# Substitutions in a minibinder against a bacterial 8-oxo-dGTP diphosphatase

The target was a bacterial 8-oxo-dGTP diphosphatase, an enzyme that hydrolyses an oxidized guanine nucleotide.

Target sequence: MKLYLNVVEVAIECDHKFLIIKRPKGKHAGGLLSFPGGKVEEVDEQNEWDILRLAAKREILEEVGLDLKDDLKYIISNYFVDSIGAHVIDTIFHCKIEKTDLTINASAREVHEYYWLTEEEINQAHNAPEWLKKYVQYIRRAP

Its site combined strand residues, including L5, V7, K39, F80, D82 and V88, with loops at M1–L3, P24–H28, S83–I84 and R109–E110. The binder was a 63-residue chain with three helices.

Starting binder sequence: SIEITFEVIDEIAAALQRLEDGGMSHEDFGDLVHRTFDEAAREIGDNPPRLAYLRYKLAALLF

A model of the two together, with the target as the first chain:
């Protein structure tokens, strides 16, 4: 039997920069740069069949205090096996926002390091993993 | 068994809090996770569904 953990991430773009977080130490890929996101949870199952977009919007509201109102653009789903042998499906979305949306958002609920980085800055960061750089490439190649 | 999985999750969650509070190094935390997993896997034995569940719950905790 295989069990798959479903994780969602959102590439939030404003003025050609992506919102990038530093993953907490002790967690998966701790200390590395990532898009904000998290695991699909039971609360995401209620009243909707588009569970992945619901989970993505919930995680962004929880982590960074942004209420994403627009549709999220699907980019890619990445499969990998973690260090203890767990199977993971990581689904990446993209959303462009306006600076006015940043001034409307609720206060952040979680404390973590975040940065607004261009593609070039992501590519040059020593703690940006290769899969993050590939995600940005997929986003830039999408029509 | 499900009960041993919950015991592992509770133990690792407590250790994660110690790591975040600065009471444990990253290396010691990593060693604890793998050692605790290995001990639980030995007790579970040759039971692929229970091992898959243990791996899944640990991943869910650490993501």
């Amino acid at each position: 039997m295989k069990l798959y953990l479903n994780v969602v991430e959102v590439a939030i773009e404003c003025d050609h920069k992506f919102l990038i977080i530093k993953r907490p130490k002790g967690k998966h890929a701790g200390g590395l740069l990532s898009f904000p996101g998290g695991k699909v949870e039971e609360v995401d199952e209620q009243n909707e069949w588009d569970i992945l977009r619901l989970a993505a919007k919930r995680e962004i509201l929880e982590e960074v205090g942004l209420d994403l109102k627009d549709d999220l653009k699907y980019i890619i789903s990445n499969y990998f096996v973690d260090s203890i042998g767990a199977h993971v499906i990581d689904t990446i979305f993209h959303c462009k926002i306006e600076k006015t949306d940043l001034t409307i958002n609720a206060s952040a609920r979680e404390v973590h390091e975040y940065y607004w980085l261009t593609e070039e800055e992501i590519n040059q960061a020593h703690n940006a993993p290769e899969w993050l750089k590939k995600y940005v490439q997929y986003i830039r190649r999408a029509p | 068994s499900i009960e041993i999985t919950f015991e592992v999750i509770d133990e690792i969650a407590a250790a994660l809090q110690r790591l975040e509070d600065g009471g444990m190094s990253h290396e010691d935390f990593g060693d604890l996770v793998h050692r605790t997993f290995d001990e639980a896997a030995r007790e579970i034995g040759d039971n692929p569904p229970r091992l898959a569940y243990l791996r899944y719950k640990l991943a869910a905790l650490l993501f």

The structures and binding changes of all variants were computed rather than measured.

## Helix 3 and the target's strand edges

In the Y56Q variant, predicted recognition of the target was far poorer than in the starting design, which remained the running best. Binder Y56, in helix 3, had rested against target L3, Y4 and L5, whereas the variant could not be placed reliably. A polar amide was probably a poor partner for this largely hydrophobic stretch.

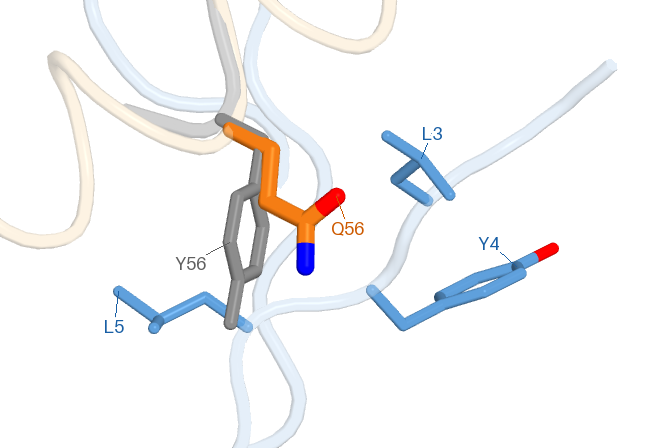
Y56Q beside target L3, Y4 and L5, with the old side chain gray, the new one orange and target residues blue. Each close-up shows one of several predicted models, with close polar atoms joined by dashes; a bond that most other predictions lack is treated as absent in the text.

Judged against the starting design, the R55W variant's modelled hold was far looser, and the substitution was dropped. Binder R55 had hydrogen-bonded to the backbone of target I84 and lain along I84, G85 and A86. With tryptophan, no dependable complex emerged, perhaps because a rigid indole could not follow this turn as flexible arginine had.

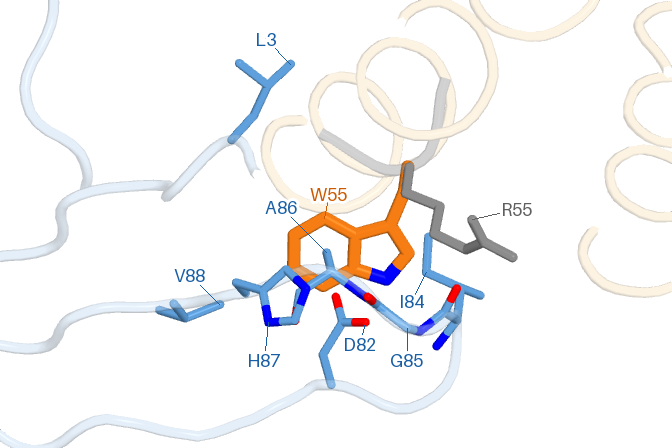
R55W with target L3, D82 and I84–V88.

## Helix 2 and the contacts around the target's loops

In the F37H variant, the binder's predicted hold was stronger, making it the running best. Both rings at this helix 2 position only grazed target I84, and two hydrogen bonds disappeared elsewhere, from binder R55 to the target I84 backbone and from the binder L61 backbone to target K27. The contacts did not explain the gain.

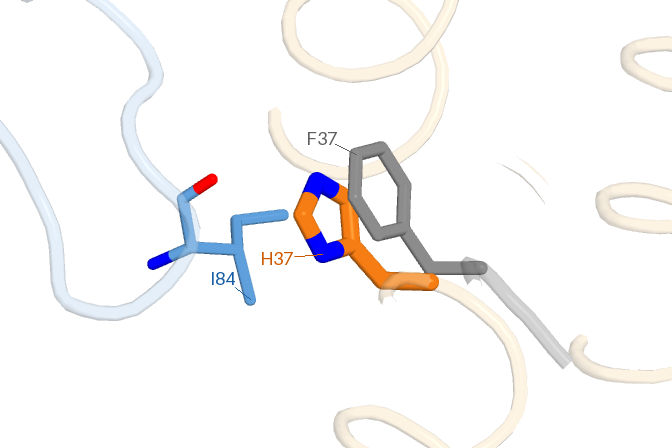
F37H next to target I84.

With L16I and H37R together, computed recognition was poorer than in the running best, and neither was kept. Binder L16 in helix 1 had leaned on target G26, while isoleucine made no lasting contact. Binder R37 only brushed target S83 and I84, and binder H34 lost its packing against S83. Either lost contact could have contributed.

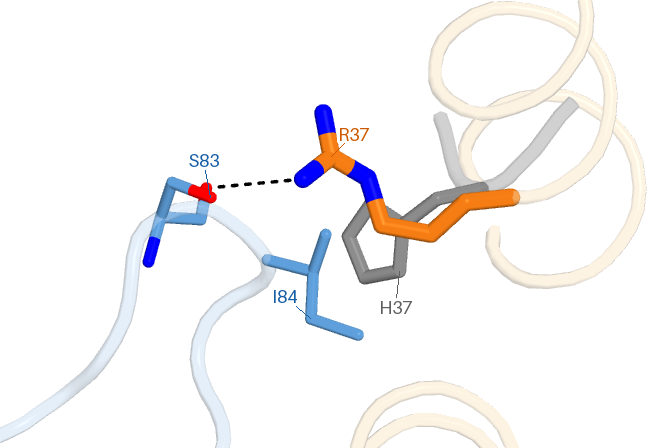
H37R near target S83 and I84.

Against the running best, the H26F/L62P variant's expected hold was much looser, so it was set aside. Binder H26 had contacted target K25, and binder L62 had shared a backbone hydrogen bond with target H28; the variant had no well-defined placement. Proline lacks a backbone NH and disrupts helices, a plausible cause, although H26F was not tested separately.

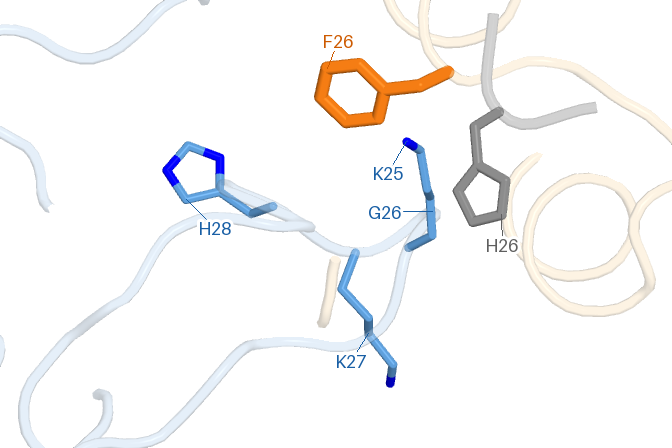
H26F beside target K25–H28.

In the L19T/A52V/L62Q variant, the modelled hold was far weaker, and the running best stood. Binder L19 had packed against target G26, binder A52 had skimmed target M1 and L3, and binder L62 had bonded to the target H28 backbone. No new contacts could be trusted. Placing β-branched threonine and valine in helices, or replacing two leucines with polar residues, may have unsettled the binder.

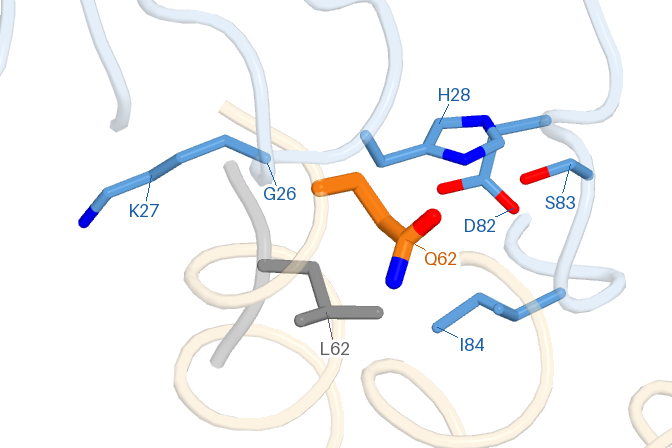
L62Q with target G26–H28 and D82–I84.

In the H34N/A59Q variant, predicted recognition was much poorer, and both substitutions were discarded. Binder H34 had lain against target S83 and I84, while binder A59 had lightly touched target L5, D82, I84 and A86. The variant's position was uncertain. Glutamine may have crowded the space around alanine, or asparagine may have covered the loop less well than histidine.

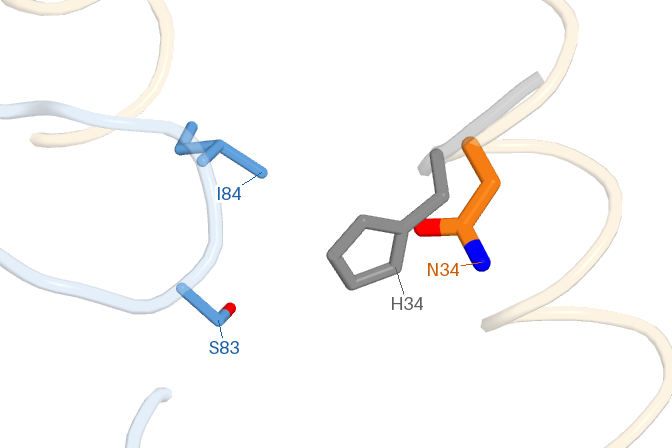
H34N beside target S83 and I84.

## The binder's C-terminus and helix 3

Judged against the running best, the Y56V/L61F/F63Y variant's computed hold was firmer, and all three substitutions were carried forward with F37H. Binder V56 kept contact with target L3 but not Y4 or L5, and binder F61, like the leucine before it, only grazed target K27. Terminal binder F63 had nestled among target L5, V7, H28, F80 and V88, with its backbone bonded to K27. Of these contacts, Y63 retained L5, V7 and H28, and it added hydrogen bonds to target H28 and D82.

Elsewhere, binder H26 and H37 gained packing against target P24 and I84, respectively, and binder E27 formed a backbone bond with target K25. Binder L16 and L58 lost their packing against target G26 and I84. Tyrosine plausibly suited a hydrophobic pocket with polar partners at its rim, but its contribution was not isolated.

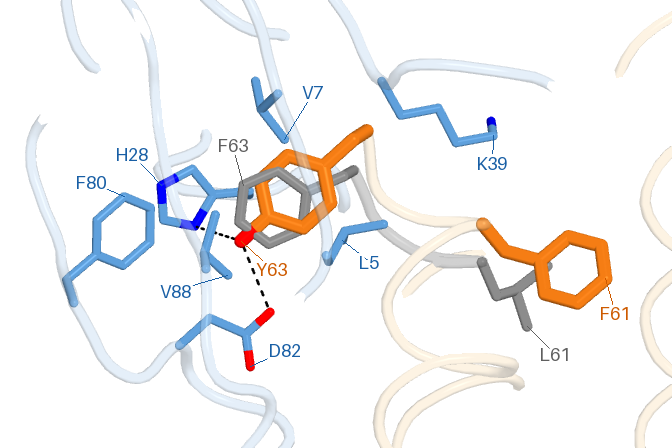
F63Y and L61F with target L5, V7, H28, K39, F80, D82 and V88.

In the R55M/A59L/L62E variant, the predicted hold was far weaker than in the new running best, and none was retained. Binder R55 had covered target I84–A86, and binder A59 and L62 had both touched I84, with L62 also bonded to the target H28 backbone. No reliable arrangement remained. Lost charge at 55, added bulk at 59 or a carboxylate near hydrophobic I84 could each have been responsible.

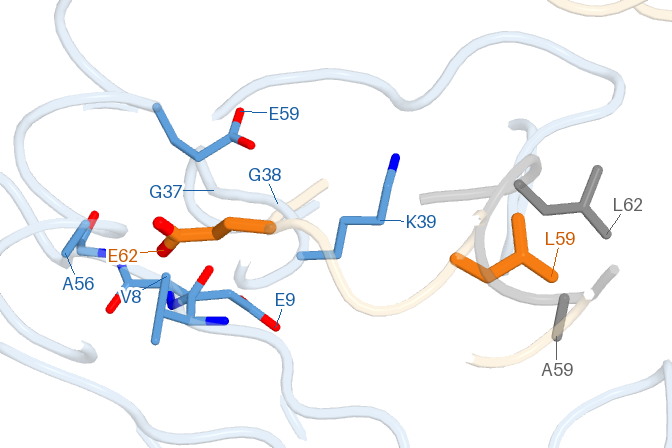
A59L and L62E with target residues including V8–V10 and G37–K39.

With R55L and V56Y, modelled recognition was far poorer, leaving the running best unchanged. Binder R55 had lain along target I84–A86 and binder V56 against target L3, but the variant could not be positioned with confidence. Because earlier designs had accommodated Y56, the loss of arginine was the likelier cause, though tyrosine now had different neighbours.

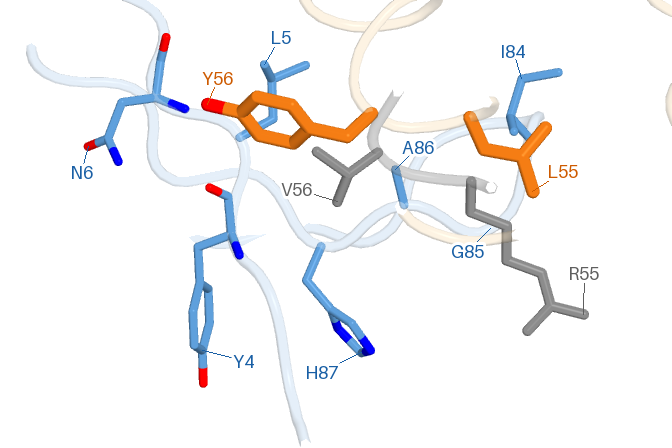
V56Y and R55L with target Y4–N6 and I84–H87.

Relative to the running best, the E20D/R55Y variant's expected hold was much looser, and it was rejected. Binder E20 in helix 1 had only just reached target R109, whereas binder R55 had covered target I84–A86. The variant yielded no trustworthy contacts. As with tryptophan, an aromatic ring may have been a poor replacement for arginine, although E20D could have contributed.

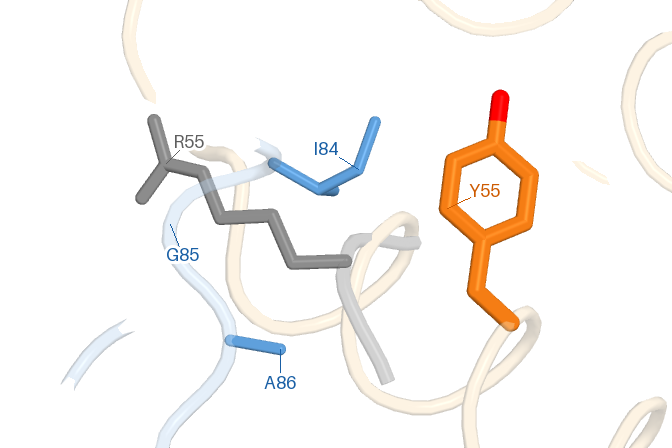
R55Y beside target I84, G85 and A86.

## Helix 2 and the target's N-terminus

In the R42K variant, the binder's predicted hold was essentially unchanged, and R42 was retained. Neither side chain at this helix 2 position made a persistent contact with the target. Exchanging one positive residue for another outside the interface presumably altered little.

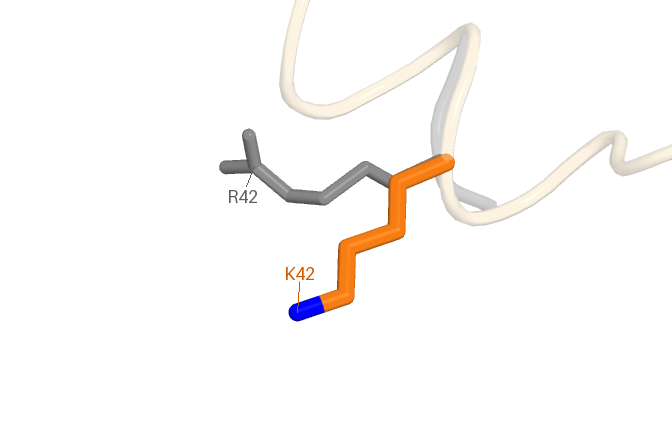
R42K, with no target residue close enough to be drawn.

In the F29M/A52Q variant, computed recognition was greatly improved, and it became the running best. Binder A52 in helix 3 had simply rested on target L3. Q52 hydrogen-bonded to the backbones of target M1 and L3 and packed against K2 and L3, consistent with an amide's ability to both donate and accept hydrogen bonds along an exposed main chain.

Binder position 29 had no stable target contact before or after. Nearby, however, the binder M24 backbone gained a bond to target R109, and binder H26 gained packing with target K27 and a bond to E110. Binder R55 and L62 ceased to pack against target I84. Q52 offered the most direct explanation, but M29 may have helped by adjusting helix 2.

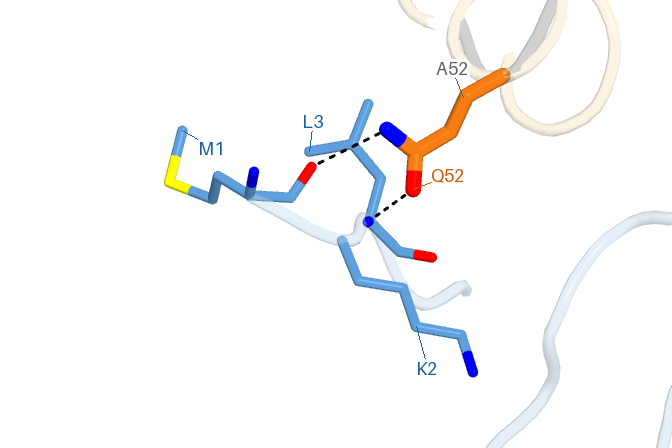
A52Q with target M1, K2 and L3.

Judged against this running best, the Q52Y/Y53V variant's modelled hold was far looser, and it was not pursued. Binder Y52 kept none of glutamine's contacts with target M1–L3, and binder V53 lost the light touch that Y53 had made on L3. The binder shifted, and its M24 and H26 lost their contacts with target R109. Removing the amide may have released an anchor, though Y53V could have shared the effect.

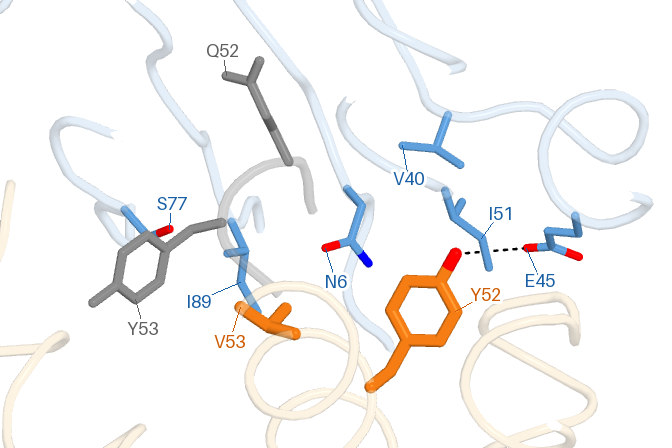
Q52Y and Y53V with target N6, V40, E45, I51, S77 and I89.

## Contacts along helix 3 and the K25 loop

In the A59G/L62V/Y63V variant, the predicted hold was much weaker, and the running best was kept. Binder A59 had touched target I84, binder L62 had bonded to the target H28 backbone, and binder Y63 had filled the hydrophobic pocket while bonding to target H28 and D82. The variant had no reliable placement. Valine lacks tyrosine's reach and hydroxyl, and G59 and V62 may also have frayed the helix.

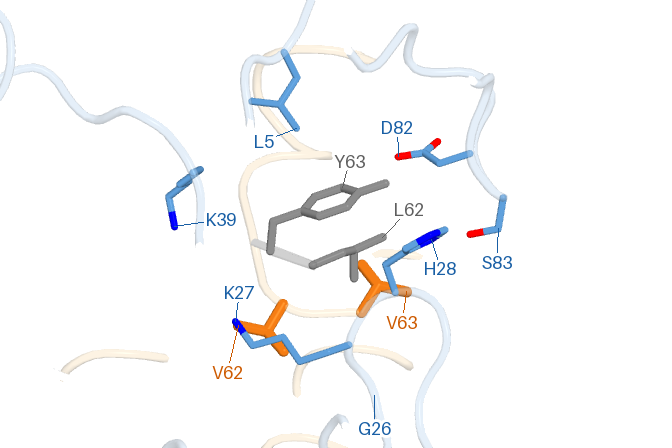
Y63V and L62V with target L5, G26–H28, K39, D82 and S83.

In the A60E variant, expected recognition was about equal to that of the running best, so A60 stayed. Both residues packed against target K39 and hydrogen-bonded to it through their backbone, and glutamate formed no evident salt bridge. Binder R55 and L62 regained contacts with target I84, including the R55 hydrogen bond, without a clear net benefit.

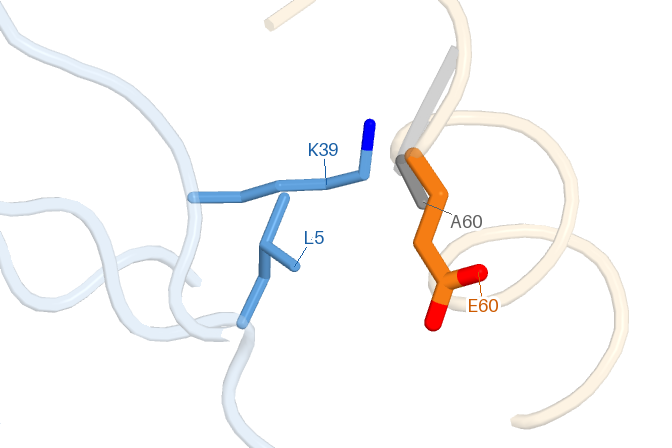
A60E near target L5 and K39.

Compared with the running best, the E27D/Q52R variant's computed hold was far looser, and neither substitution was adopted. Binder D27 preserved the packing and backbone bond that E27 had made with target K25. Binder R52 kept the bond to the target M1 backbone but lost the L3 bond and the packing against K2 and L3. Binder M24 and H26 also lost their contacts with target R109. These changes pointed to a poor fit of the longer, charged arginine, without excluding a role for E27D.

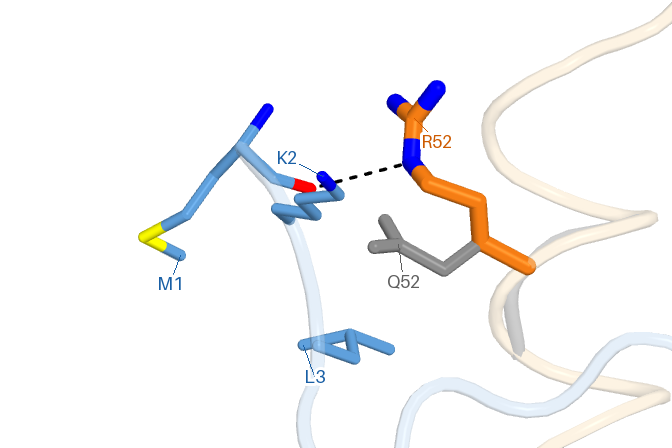
Q52R beside target M1, K2 and L3.

## The complete interface

The best design overall was the F29M/A52Q variant, which also carried F37H, Y56V, L61F and F63Y. Its interface was modelled with confidence, and its predicted binding was far better than that of the starting design.

Final binder sequence: SIEITFEVIDEIAAALQRLEDGGMSHEDMGDLVHRTHDEAAREIGDNPPRLQYLRVKLAAFLY

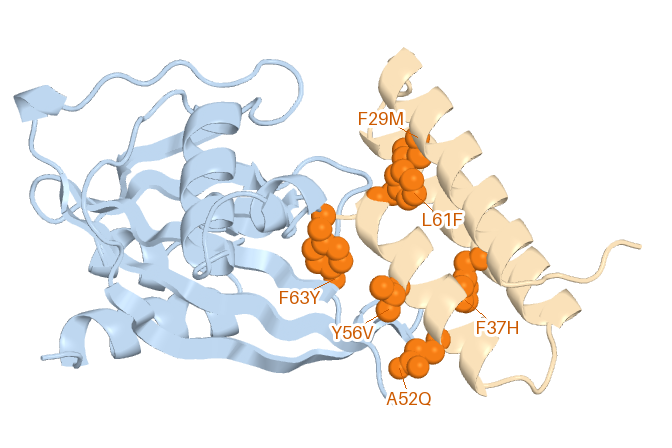
The whole final complex, with the target pale blue, the binder pale orange and side chains that differ from the start as orange spheres.

The predictions favored a binder whose third helix engaged two separate patches. At binder position 52, they favored glutamine, whose amide met the backbone of target M1 and L3. At 63, they favored an aromatic ring among target L5, V7, H28, F80 and V88, with tyrosine also bonding to H28 and D82. Both preferences were inferred from combined substitutions. Between these positions, the favored binder had arginine at 55 along target G85 and A86, a hydrophobic residue at 56 against target L3, and a small alanine at 59 against target I84. The backbone of binder residues 60–62 bonded to target K39, K27 and H28. On helix 2, histidines combined packing with hydrogen bonding: binder H26 at the target loops bearing K27 and R109, and binder H34 and H37 at target S83–I84.

The predictions disfavored glutamine at 56 and every variant that replaced binder R55, A59 or L62, although changes at 59 and 62 were never made alone. Variants with tyrosine or arginine at 52, or with helix-disrupting residues near the C-terminus, also fared poorly, and an acidic side chain beside target K39 brought no clear predicted gain.